# Mutating a minibinder against a phosphocarrier protein

The binder covered a mostly helical patch on a phosphocarrier protein from Eggerthellaceae. Methionines, leucines and other nonpolar residues made up much of this surface, alongside an arginine and a short polar loop. All structures and outcomes here were computed, so every change in binding is a prediction rather than a measurement.

Target sequence: MFSEKVTLVNPQGFHMRPASLIVAEVGKHDATVTIVRDGNEIPGNSLMAMMAAGIKCGEEIEIRAEGPEEEAAGRAIVDFIASGMGD

Starting binder, 92 residues: SKKLFKKVLKAVKSDDEDLIKAVAKEVASRFARAFKKGKYKSKEELVEAFEKKFEKYFKKIKSDKDLERLAKLELKAYKLLMKAVKEIKKEQ

The binder met the target through its third and fourth helices. Helix 3 reached the target's loop residues N45 and S46 and ran past S20, V23, A24 and G27, while helix 4 lay against target M16, R17, L21, A24, L47 and M48. Each variant carried one or two binder mutations and was compared with the working design, the best one found up to that point.

## 1. E68→Y

With E68→Y in helix 4, the variant scored about level with the starting design. The glutamate had packed against target R17, and the tyrosine kept that contact while also reaching target M16. The added surface may have been offset by the loss of a negative charge near the arginine. The mutation was not kept.

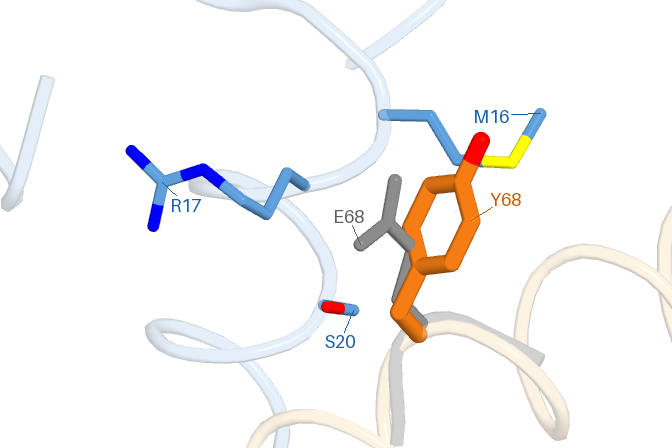
E68→Y near target M16, R17 and S20, with the old side chain in gray, the new one in orange and target residues in blue. In every panel, a dashed line is a polar contact in that particular model; the text follows the consensus of the predictions, so the two can differ.

## 2. F58→L

F58→L, in helix 3, was predicted to impair binding severely. The phenylalanine had rested on target S20, V23 and A24, whose small side chains leave room for a broad ring. Leucine is also hydrophobic but may have covered that area poorly. The variant could not be placed reliably on the target and was dropped.

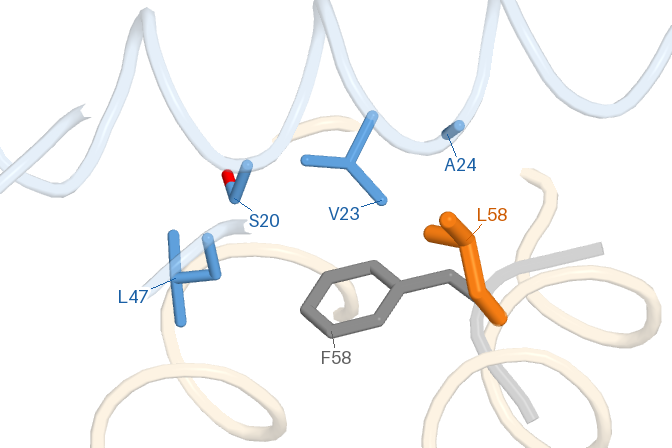
F58→L laid onto the earlier design's pose, with target S20, V23, A24 and L47.

## 3. F58→L and E74→W

Pairing F58→L with E74→W in helix 4 gave a variant far inferior by the score. E74 had lain against target L47 and M48, but no dependable model showed where the tryptophan went. Since F58→L had already done badly alone, this says little about tryptophan beyond its failure to rescue the leucine.

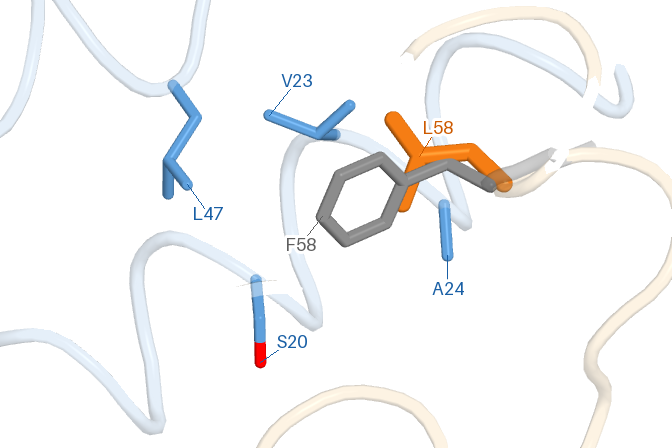
F58→L from the double variant, laid onto the earlier design's pose, with target S20, V23, A24 and L47.

## 4. D64→Y

After D64→Y, near the start of helix 4, the modelled interface deteriorated. The aspartate had touched target L21. An aromatic ring can pack well against leucine, but this variant's placement was uncertain, and the ring may have been too bulky for the site. D64 stayed.

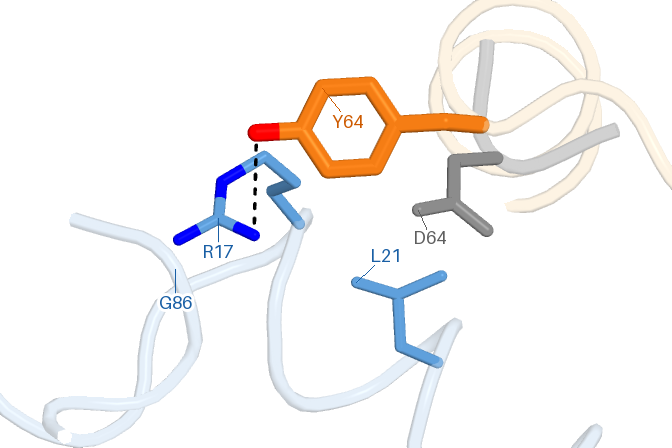
D64→Y beside target R17, L21 and G86.

## 5. F58→Y and Y78→R

The variant combining F58→Y and Y78→R scored below the working design. One mutation added a hydroxyl to the ring over target S20, V23 and A24, and the other replaced the ring on target M48 with a charged side chain. Either could have disturbed nonpolar packing, but the binding geometry was unresolved and their effects could not be separated.

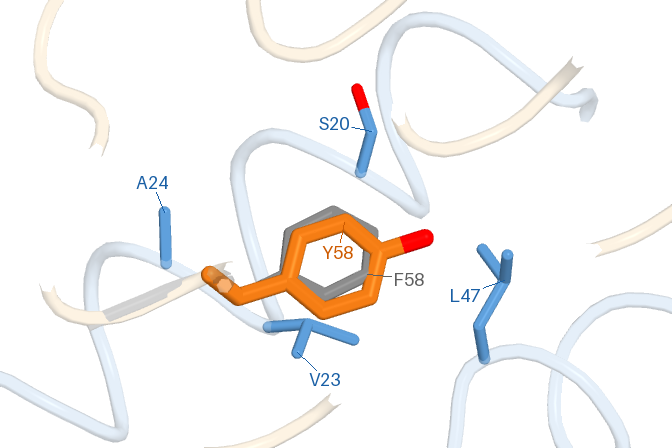
F58→Y laid onto the earlier design's pose, with target S20, V23, A24 and L47.

## 6. L67→I

L67→I, in helix 4, was predicted to improve binding. Leucine had packed against target L21 and A24, and isoleucine retained both while adding S20. The two side chains are the same size, but isoleucine branches closer to the backbone, which probably fitted this stretch of target helix more closely. This variant became the working design.

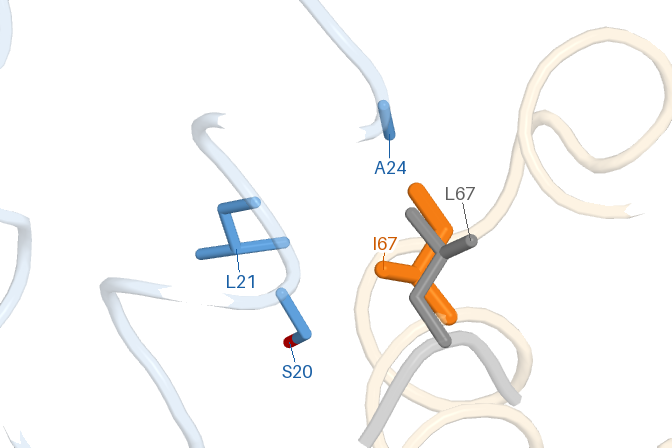
L67→I beside target S20, L21 and A24.

## 7. F58→L

Made again with I67 in place, F58→L was inferior by the score. In the working design, the ring touched target S20 and V23. Leucine touched V23 and A24 instead, and the neighbouring binder residue K59 lost its contact with target G27. This suggests that the smaller side chain changed how helix 3 sat on the target. F58 was retained.

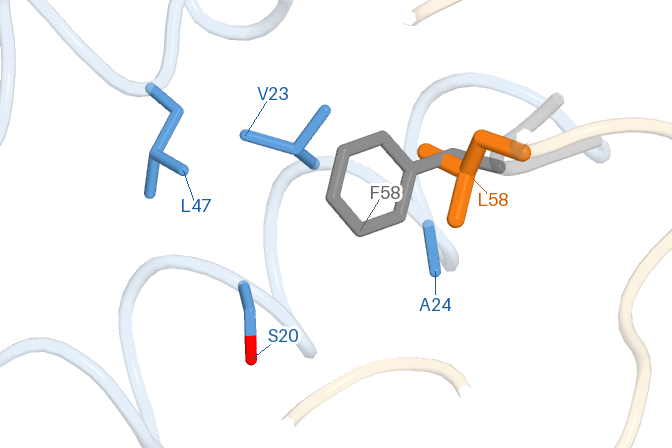
F58→L beside target S20, V23, A24 and L47.

## 8. L75→K

The helix 4 mutation L75→K scored below the working design. Leucine had contacted both target M16 and M48. Lysine kept M48 and reached target M51 but gave up M16, while binder F58 lost target S20. A charged tip was probably a poor match for these methionines, and the mutation was discarded.

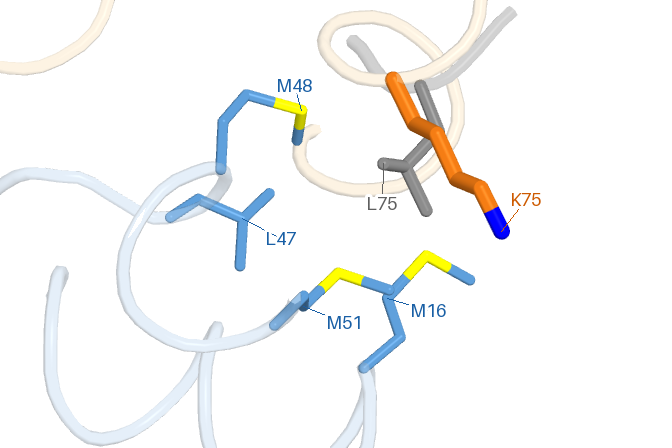
L75→K among target M16, L47, M48 and M51.

## 9. I67→Y

With I67→Y, the modelled interface deteriorated sharply. Isoleucine had fitted against target S20, L21 and A24, whereas the tyrosine variant yielded no trustworthy arrangement of the two proteins. A site that accommodated leucine and isoleucine may have lacked room for a long, rigid ring. I67 remained.

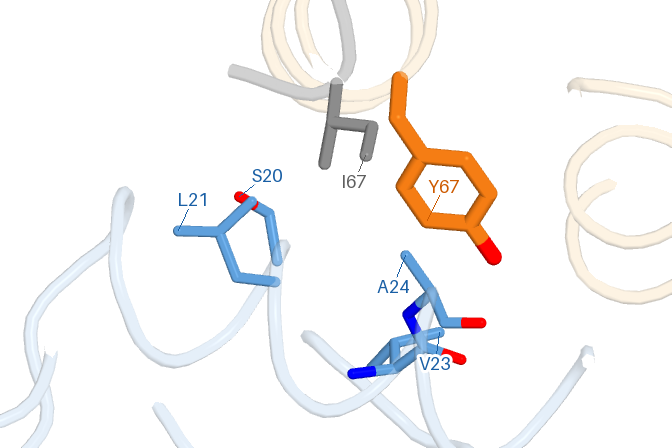
I67→Y beside target S20, L21, V23 and A24.

## 10. E68→L and E74→K

Together, E68→L and E74→K were predicted to impair binding greatly. The first removed an acid next to target R17, and the second reversed the charge of the residue lying on target L47 and M48. Making helix 4 more positive may have been unfavorable near the arginine, but the new contacts were uncertain and neither mutation was tested alone. Both were set aside.

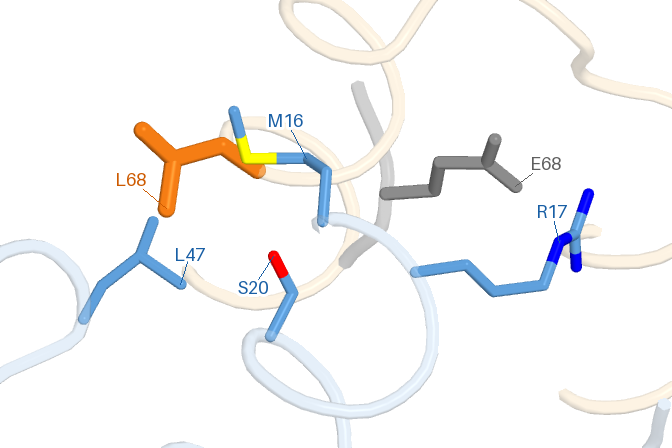
E68→L beside target M16, R17, S20 and L47.

## 11. E51→L and F58→I

A variant with E51→L and F58→I, both in helix 3, scored far below the working design. E51 had hydrogen-bonded to target S46 and packed against M48, and a leucine side chain cannot make that bond. Isoleucine also removed the ring from target S20 and V23. With no reliable model of the complex, either loss or both could have been responsible.

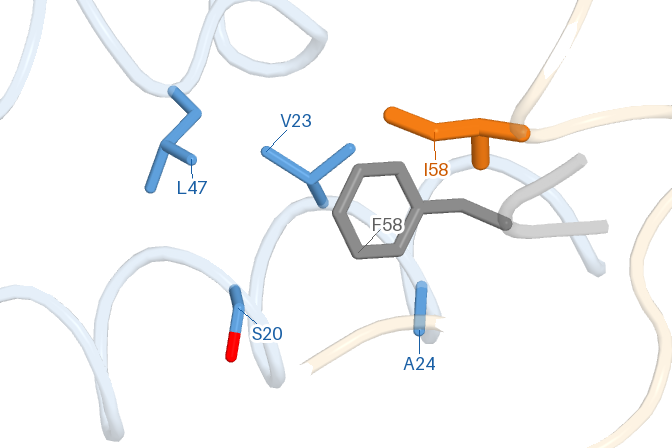
F58→I beside target S20, V23, A24 and L47.

## 12. D64→E

D64→E left predicted binding essentially unchanged. Glutamate preserved the charge and packed against target L21 as aspartate had, so its extra length found no new partner. Binder F58 lost its contact with target S20, apparently at little cost. The working design kept D64.

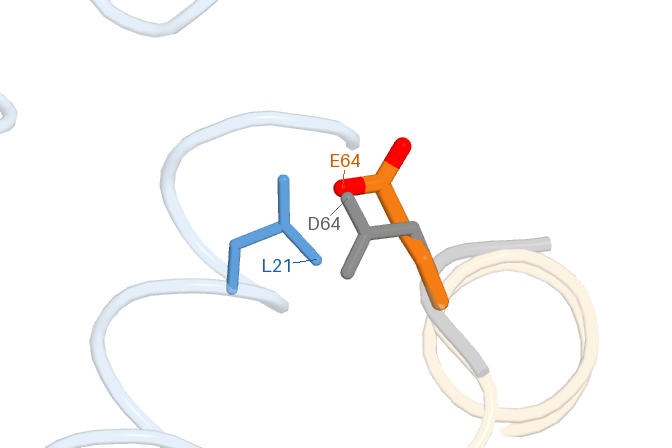
D64→E beside target L21.

## 13. K72→Q and E74→A

The helix 4 pair K72→Q and E74→A was far inferior by the score. K72 had packed against target M16, and E74 against target L47 and M48. Long charged side chains can cover nonpolar surface with their carbon stems, so shortening them may have removed useful packing. The variant's position on the target remained doubtful, as did each mutation's share in the loss.

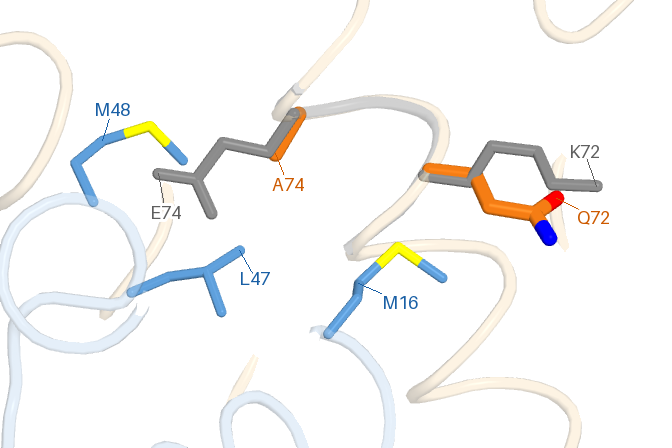
K72→Q and E74→A laid onto the earlier design's pose, with target M16, L47 and M48.

## 14. D64→A

D64→A was predicted to impair binding. Aspartate had packed against target L21, which alanine only grazed. Aspartate also often stabilizes the first turn of a helix, so the cost could have arisen within the binder as well as at the interface. The mutation was not adopted.

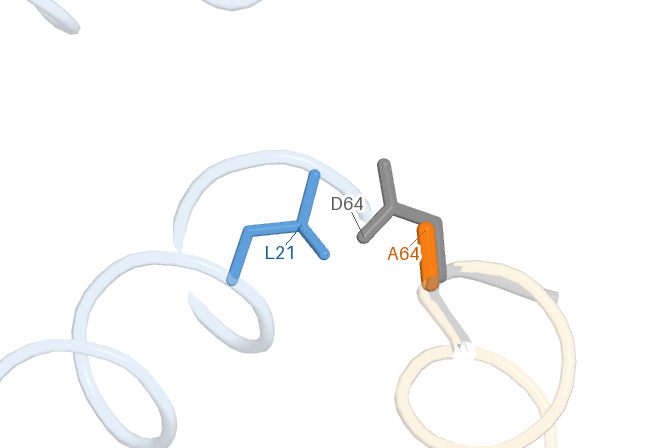
D64→A beside target L21.

## 15. K65→D and L75→Y

With K65→D and L75→Y, both in helix 4, the modelled interface improved greatly. K65 had made no lasting contact with the target, whereas aspartate formed a salt bridge with target R17. Tyrosine kept the leucine's contacts with target M16 and M48, offering an aromatic face of the kind that methionine often packs well against. Binder F58 lost target S20 here too.

Both charge pairing and ring packing were plausible sources of the gain, but no variant isolated either. The two mutations entered the working design together.

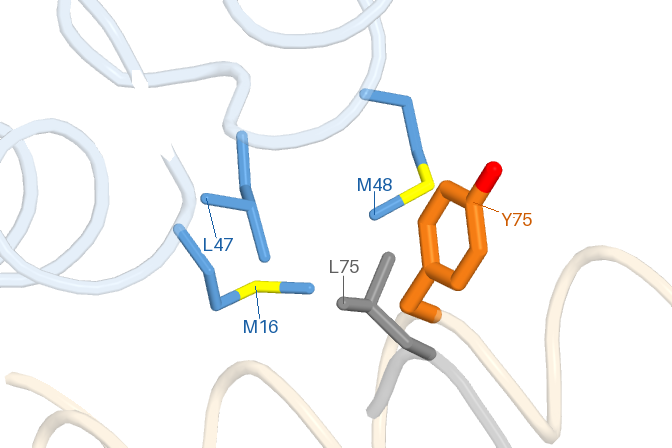
L75→Y beside target M16, L47 and M48.

## 16. E55→N

E55→N, in helix 3, scored above the working design. The glutamate had hydrogen-bonded to target N45 in the starting design but by now only packed against it. Asparagine kept the packing and formed a hydrogen bond to the N45 backbone, while binder E51 gained one to the backbone of target M48. The shorter amide, which can donate as well as accept hydrogen bonds, probably let the helix settle against the loop. N55 was carried forward.

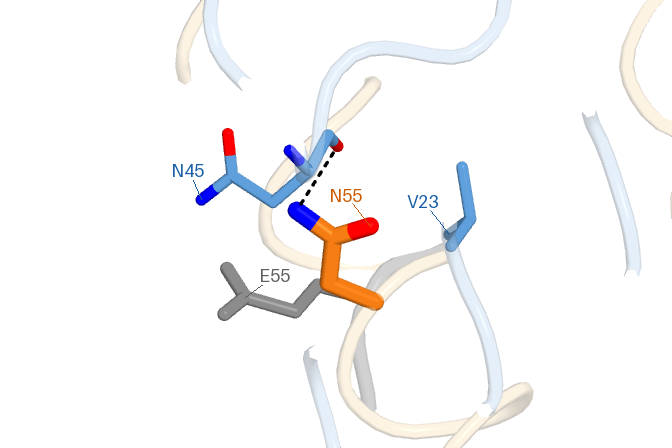
E55→N beside target V23 and N45.

## 17. D64→P

D64→P was neither superior nor inferior by the score to any clear degree. In place of the aspartate's packing on target L21, proline only brushed R17 and L21. Alanine had also made little contact yet fared worse, so contacts alone do not explain the result. Proline is often comfortable in the first turn of a helix and may have compensated by stiffening it. D64 was left in place.

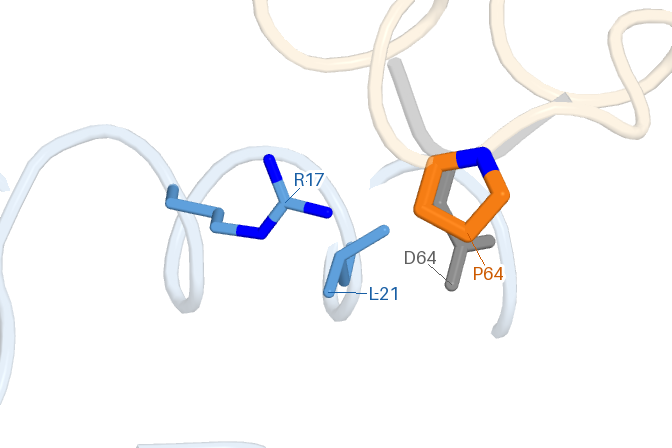
D64→P beside target R17 and L21.

## 18. K62→D and D64→P

Combining K62→D, in the loop before helix 4, with D64→P gave a variant that scored about the same as the working design. K62 had had no persistent partner on the target, and aspartate came only into glancing contact with target K28, forming no salt bridge. Proline again skimmed target R17 and L21. As proline alone had been neutral, the charge reversal seemed to add little, and neither mutation was kept.

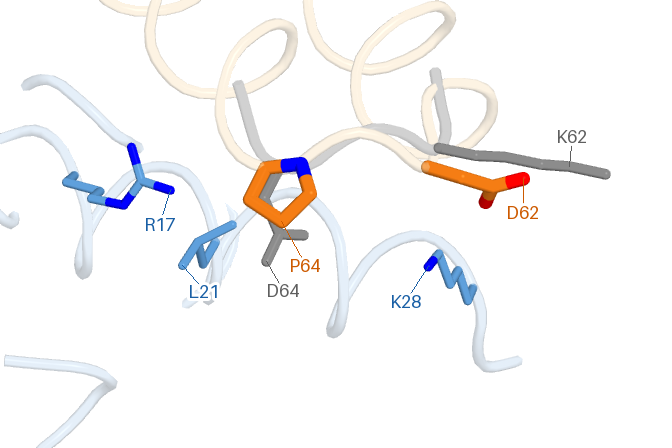
K62→D and D64→P near target R17, L21 and K28.

## The final design and the target's preferences

The best design was variant 16, which carried E55→N, K65→D, L67→I and L75→Y. It scored far above the starting design, and its interface was predicted with confidence.

Final binder: SKKLFKKVLKAVKSDDEDLIKAVAKEVASRFARAFKKGKYKSKEELVEAFEKKFNKYFKKIKSDDDIERLAKLEYKAYKLLMKAVKEIKKEQ

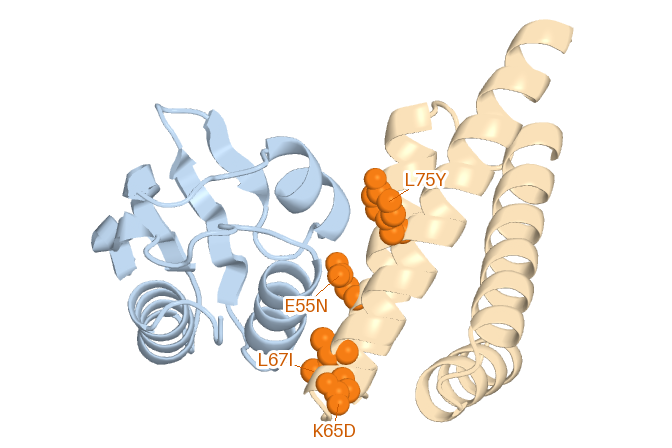
The whole final complex, with the target in pale blue, the binder in pale orange and the side chains that differ from the start as orange spheres.

The predictions favored closely fitted nonpolar side chains over target S20, L21, V23 and A24: phenylalanine at binder position 58 and isoleucine at 67. On the patch formed by target M16, L47 and M48, the best design placed A71, E74, Y75 and Y78. Every variant that changed E74 did much worse, although each also carried another mutation.

Around this packing, the predictions favored complementary polar groups. Binder D65 and E68 both formed salt bridges with target R17 in the final model, though D65 was only tested together with Y75, and position 68 had earlier tolerated tyrosine. At the target's loop, a short amide at binder position 55 bonded to the N45 backbone, while binder E51 bonded to S46 and the M48 backbone. Binder position 64 accepted aspartate, glutamate or proline about equally.

The substitutions to avoid, by these predictions, were leucine at binder position 58, tyrosine at 67, tyrosine or alanine at 64, and lysine at 75, where a charge would sit among the target's methionines.